Q: The target is DNA-directed RNA polymerase subunit epsilon from Aerococcaceae.

Target sequence: MIFKVFYQETTNEAPRREYTKTMYVEANAVSEVREYLSETTPYMIEHITEISGDFLEYEKENNPDFEVVKP

Starting binder: SRILRELIRYLRKLEKEEGMDMPTFNLQVQYTFRKVGLSKKLSNKGMNKAFDYQDEGLSPKEILKKLIKIFMEILQ

Folding the sequences together gives this model.
């Protein structure tokens, strides 16, 4: 399964909506994505959603930086 | 302790305002943990519990109350 992760990098500033970044992670469950990110990054996790089908194909076609992290 | 003071301050803020979306809540909790210098181990413990409660369907306010109880027990 492919998960889209919405996160922010650590800063001294309070979170703001314009600071949100996205990444894509392949995993078998959302809990695996959370564990991977908590162990390997300092990111603040905003939310995580599975993407598939037409939405996944749209992301591939329209995001030139589309890259899937495989933990 | 500082973490308890900041979490209680945040709870009072949530009680005065209508609804907070869960993504904003998740960011604010993690920011609060960093701001007070909470260790990575305790920050991950707190956020793992917050995500578990979120999966159970609890609201931001309910989750925050539970986190305060957890840190009260840890920091006795």
């Amino acid at each position: 399964m492919i998960f889209k992760v919405f996160y922010q990098e650590t800063t001294n500033e309070a979170p703001r909506r314009e600071y949100t970044k996205t990444m894509y992670v392949e995993a078998n469950a959302v809990s695996e994505v959370r564990e991977y990110l908590s162990e390997t990054t300092p990111y603040m996790i905003e939310h995580i959603t599975e993407i598939s089908g037409d939405f996944l194909e749209y992301e591939k076609e329209n995001n030139p930086d589309f890259e899937v992290v495989k933990p | 302790s500082r973490i308890l003071r900041e979490l209680i301050r945040y709870l009072r803020k949530l009680e005065k305002e209508e609804g907070m979306d869960m993504p904003t809540f998740n960011l604010q909790v993690q920011y609060t943990f960093r701001k007070v210098g909470l260790s990575k181990k305790l920050s991950n413990k707190g956020m793992n519990k917050a995500f578990d409660y979120q999966d159970e369907g609890l609201s931001p306010k309910e989750i925050l109350k539970k986190l305060i109880k957890i840190f009260m027990e840890i920091l006795q």

All structures and effects of sequence changes here are inferred from computer predictions, not measured.

Is swapping in N26Q and L27Y predicted to compromise binding relative to the starting binder?

A: Yes, severely. Binder N26 hydrogen-bonds to the backbone of target E46, while L27 rests against target Q8, P15, M44 and E46. Glutamine loses that bond, tyrosine reaches the backbone of target N12, and the pose shifts. Either swap could be responsible. The start remains the parent, the design that further swaps build on.

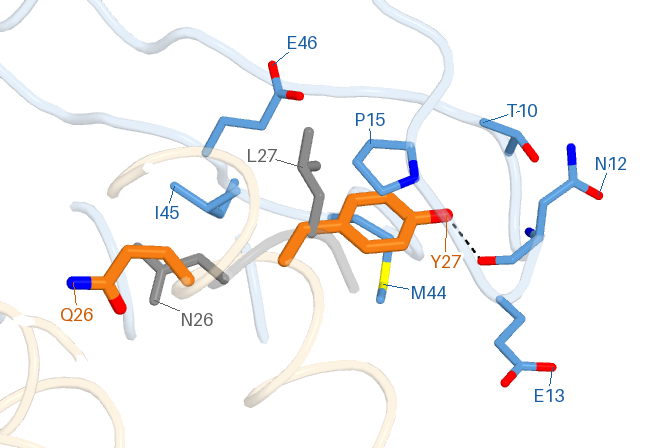
Binder N26Q and L27Y, with old side chains gray and new ones orange, near target N12, P15, M44 and E46 in blue. Dashes in these pictures mark polar contacts in a single prediction; a bond that most other predictions lack is treated as absent in the text.

Q: Do K65E and L75A improve predicted binding?

A: Yes, it goes up, and this mutant becomes the parent. Both positions lie in binder helix 4 and make no steady target contact before or after, so contacts don't explain the gain.

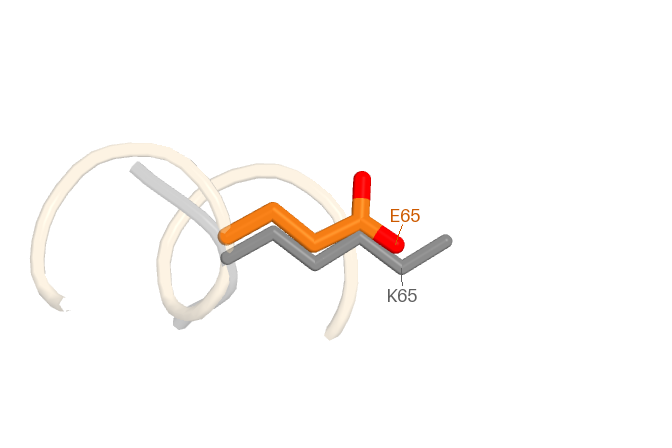
Binder K65E, with no target residue near enough to show.

Q: With Q30M and D55G, would the modelled complex be more or less stable?

A: Much less stable, with no reliable placement of the binder. In the parent, Q30 hydrogen-bonds to the backbone of target I45, and D55 forms a salt bridge with target R34. Neither new side chain can supply the corresponding bond, which may explain the drop.

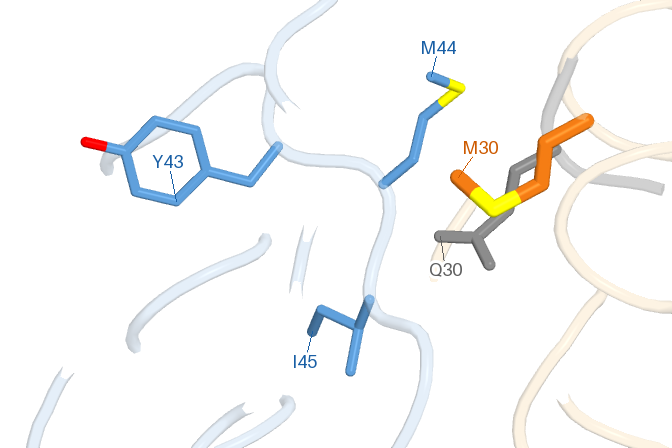
Binder Q30M beside target Y43, M44 and I45.

Q: Would the D55P mutant be expected to bind weaker than the parent, or stronger?

A: Far weaker, most likely, and its pose is uncertain. Proline cannot pair with the positive charge of target R34, and it may also distort binder helix 3.

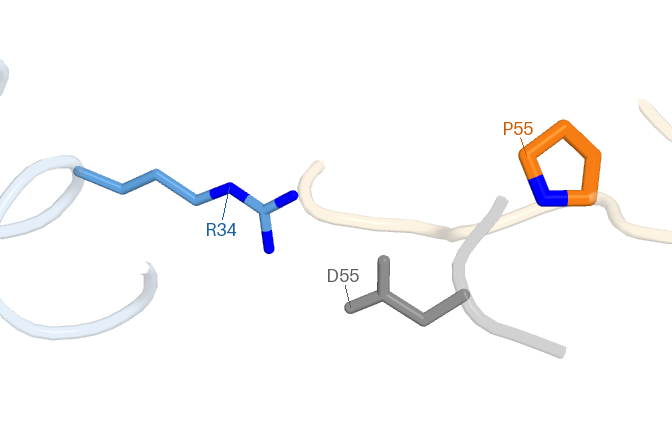
Binder D55P, overlaid on the parent's pose, near target R34.

Q: Is F51W predicted to be a stronger or weaker binder than the parent?

A: Stronger, and it is carried forward. Both side chains lie against target R34 and I45 from binder helix 3. The larger tryptophan plausibly covers that patch more fully.

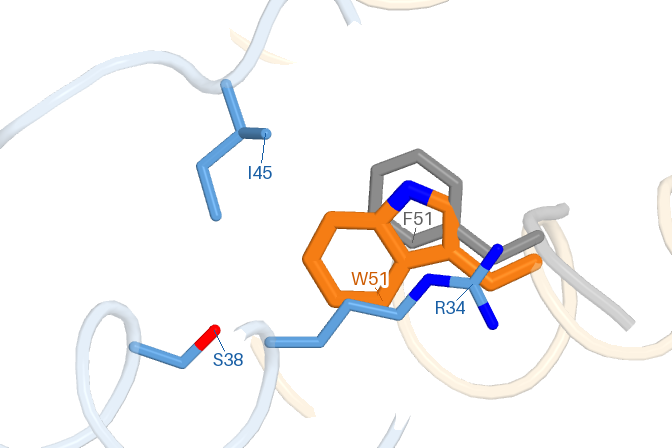
Binder F51W with target R34, S38 and I45.

Q: Do Q28R and Q30L compromise predicted binding?

A: Yes, badly. Binder Q28 only grazes target P15, and arginine finds no steady partner. Leucine at 30 still touches target M44 but loses the bond to the target's I45 backbone, suggesting that nonpolar contact is not enough here, though the swaps aren't separated.

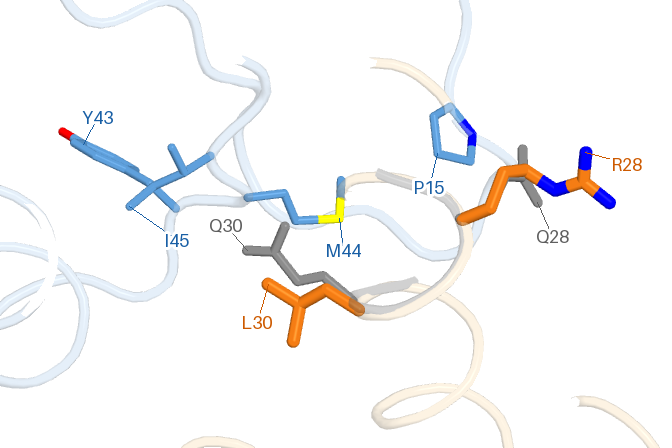
Binder Q28R and Q30L near target P15, M44 and I45.

Q: Do F33Y and W51Y make the binder bind better in the model?

A: No, it is predicted to bind worse. Binder position 33 has no steady contact either way. Tyrosine at 51 keeps target R34 but loses target I45, so spanning both may matter.

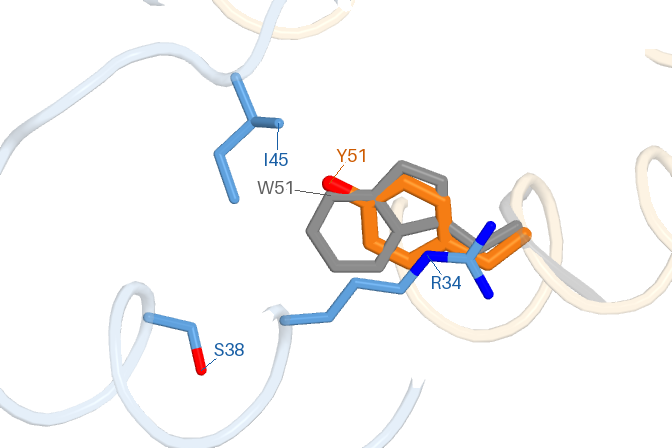
Binder W51Y with target R34, S38 and I45.

Q: If P23N and R34H went into the binder, would the computed complex be more or less stable?

A: More stable, and both swaps join the parent. Binder N23 settles against target E46 and H47, where proline only brushes E46. The binder's old R34 bonds to target T10 and the P42 and Y43 backbone. Histidine instead leans on target T10 and hydrogen-bonds to N12 and the T11 backbone in that loop. Binder Y31 also gains a bond to the target's N12 backbone. A closer fit to the loop may help, but neither swap is isolated.

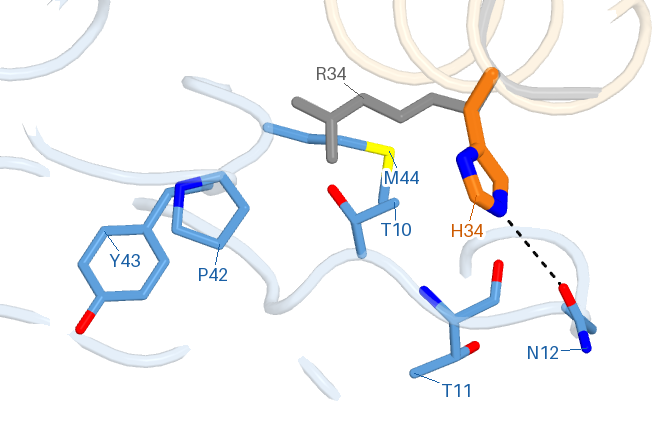
Binder R34H among target T10, T11, N12, P42 and Y43.

Q: Would Y31N with N44Y be expected to bind weaker or stronger?

A: Much weaker, most likely, with no dependable pose. Binder Y31 lies along target E13, A14 and P15, a surface that small asparagine probably cannot cover. Binder N44 only skims target S38, but a bulky tyrosine there could also interfere.

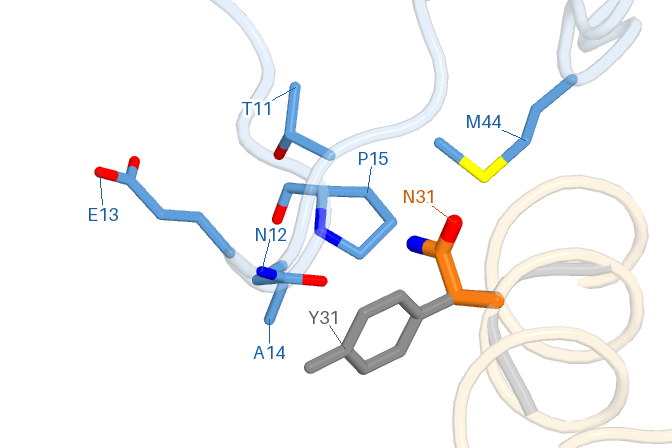
Binder Y31N, overlaid on the parent's pose, near target N12, E13, A14 and P15.

Q: Is L27P a stronger or weaker binder in the prediction?

A: Far weaker. Proline keeps target P15 and E46 but loses Q8 and M44, and binder N23, N26 and H34 lose contacts too. It probably both underfills the site and disturbs binder helix 2.

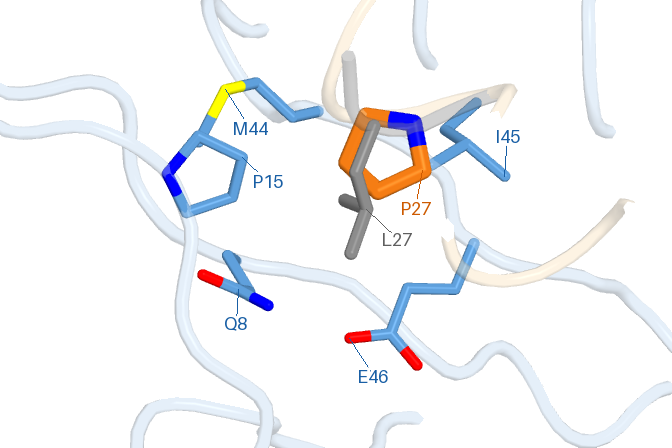
Binder L27P with target Q8, P15, M44 and E46.

Q: Does Y31W compromise modelled binding?

A: No, it roughly matches the parent, which keeps Y31. Tryptophan covers the same target loop, moves its backbone bond from target N12 to E13, and reaches target M44. Binder H34 loses its bond to target N12, so gains and losses may cancel.

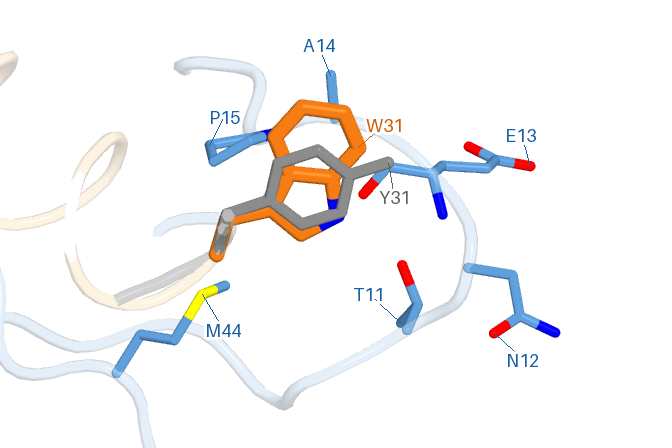
Binder Y31W beside target N12, E13, P15 and M44.

Q: Does Q30E improve predicted binding?

A: No, it falls sharply, and no trustworthy pose emerges. Glutamate is nearly glutamine's shape, but it is charged and lacks the amide hydrogen-bond donor. That points to binder Q30 donating a bond to the target's I45 backbone, which methionine and leucine cannot do either.

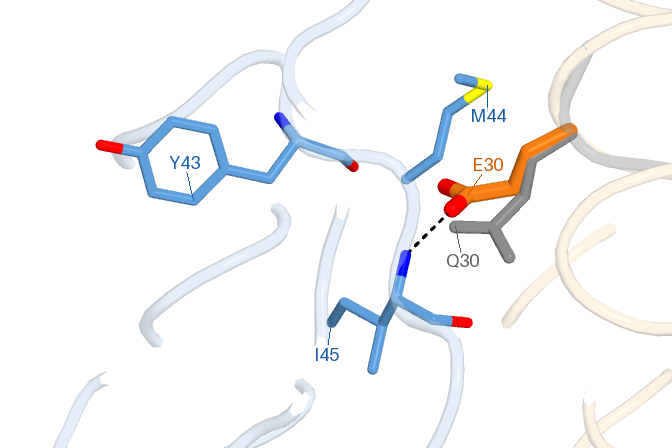
Binder Q30E near target Y43, M44 and I45.

Q: With N23P and K41R, would the modelled complex be more or less stable?

A: About equally stable, so the parent stays. Proline loosens the contact with target E46 and H47, and binder position 41 has no steady partner either way. Since restoring proline seems to cost little, binder H34 may be the larger contributor to the earlier paired gain.

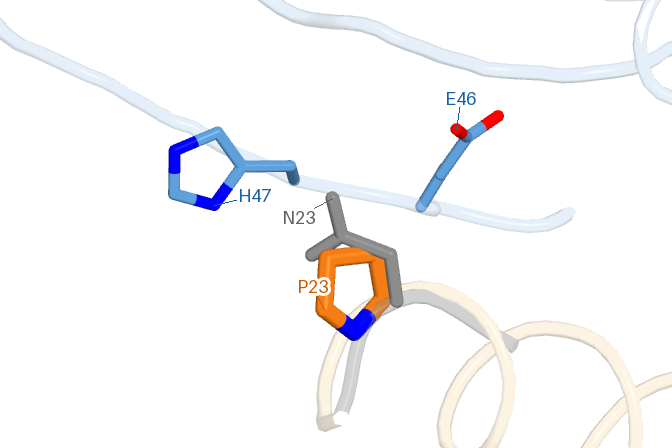
Binder N23P beside target E46 and H47.

Q: Would L27H with N44S be expected to bind weaker or stronger?

A: Far weaker, most likely, and the binder's placement becomes uncertain. Polar histidine may be a poor substitute for leucine against nonpolar target P15 and M44. Binder N44 has only a glancing contact with target S38, though its swap could contribute.

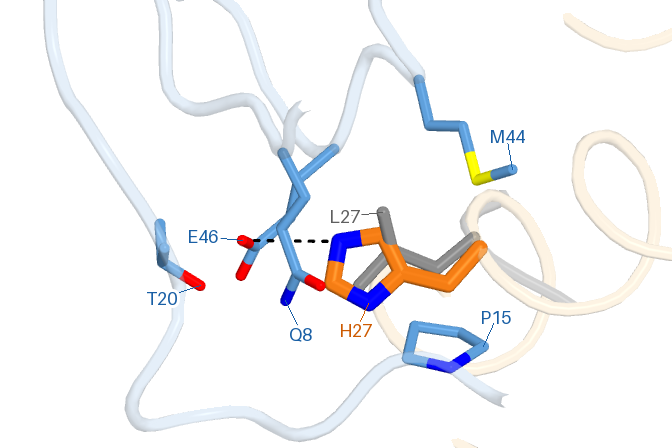
Binder L27H near target Q8, P15, M44 and E46.

Q: Is the mutant with N26R and H34T predicted to be a stronger or weaker binder?

A: Much weaker. Arginine keeps the backbone bond to target E46 but no longer nestles against that residue. Threonine still touches target T10 but loses histidine's bonds to target T11 and N12, perhaps because it is too short. Either loss could matter.

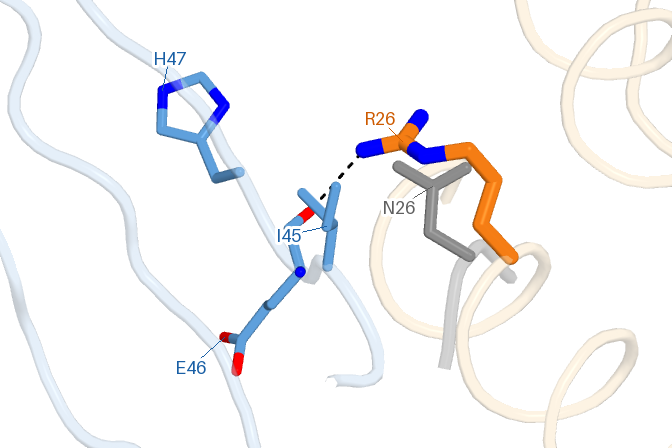
Binder N26R beside target I45, E46 and H47.

Q: Does Y31F compromise predicted binding?

A: No, it is about level with the parent, which stays. Phenylalanine gives up the bond to the target's N12 backbone but still covers target N12 through P15. The ring therefore seems to matter more than tyrosine's hydroxyl.

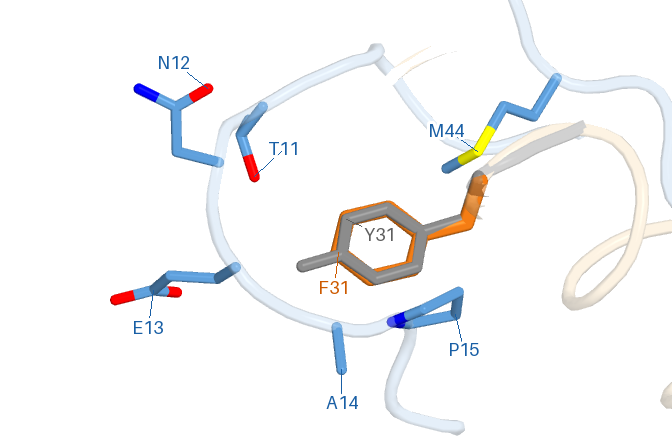
Binder Y31F with target N12, E13, A14 and P15.

Q: Do L27Y and D55T improve modelled binding?

A: No, it is far worse. Tyrosine adds contacts, including hydrogen bonds to target T20 and E46, but threonine loses the salt bridge to target R34, and binder N23 slips off target H47. The lost charge pair, tyrosine's bulk or both may outweigh the additions.

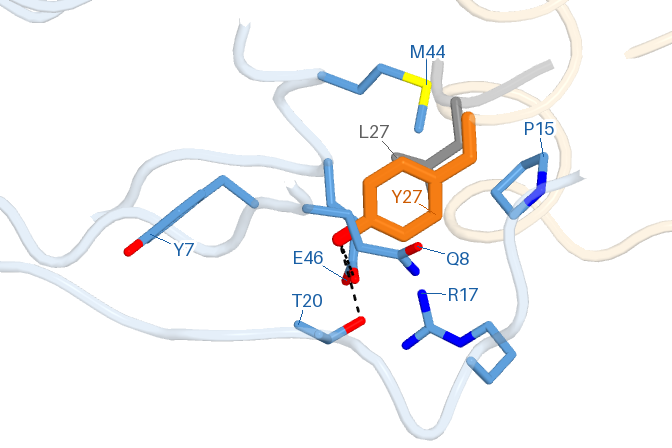
Binder L27Y among target Q8, P15, R17, T20, M44 and E46.

Q: Which design comes out best overall?

A: The parent carrying P23N, R34H, F51W, K65E and L75A. It is predicted to bind far better than the start, with a confidently modelled interface.

Final binder: SRILRELIRYLRKLEKEEGMDMNTFNLQVQYTFHKVGLSKKLSNKGMNKAWDYQDEGLSPKEILEKLIKIFMEIAQ

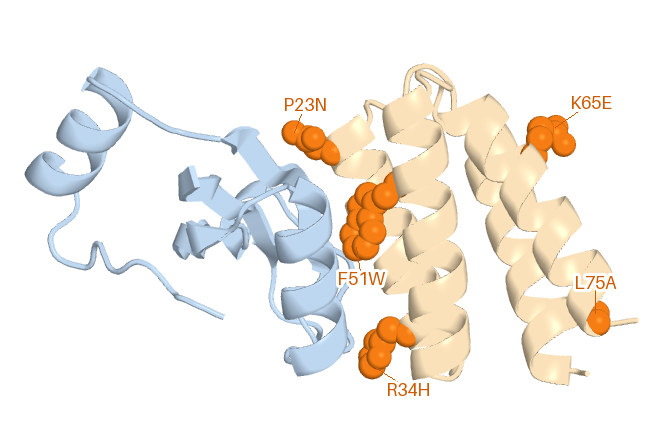
The final complex, with the target pale blue, the binder pale orange and side chains that differ from the start as orange spheres.

Q: What does this target want from a binder?

A: On binder helix 2, the predictions favor leucine at 27 against target P15 and M44, and glutamine at 30 bonding to the target's I45 backbone. They also favor an aromatic ring at 31 along target E13 to P15. Paired swaps suggest asparagine at 26 for the target's E46 backbone and histidine at 34 for target T10 to N12, while position 23 seems more tolerant.

On binder helix 3, they favor tryptophan at 51 spanning target R34 and I45, and aspartate at 55 pairing with target R34. Binder K40 also bonds to the target's S38 backbone, though no swap tests it.

The predictions argue against proline at binder 27 or 55, polar rings at 27, losing the hydrogen-bond donor at 30, and removing the charge at 55.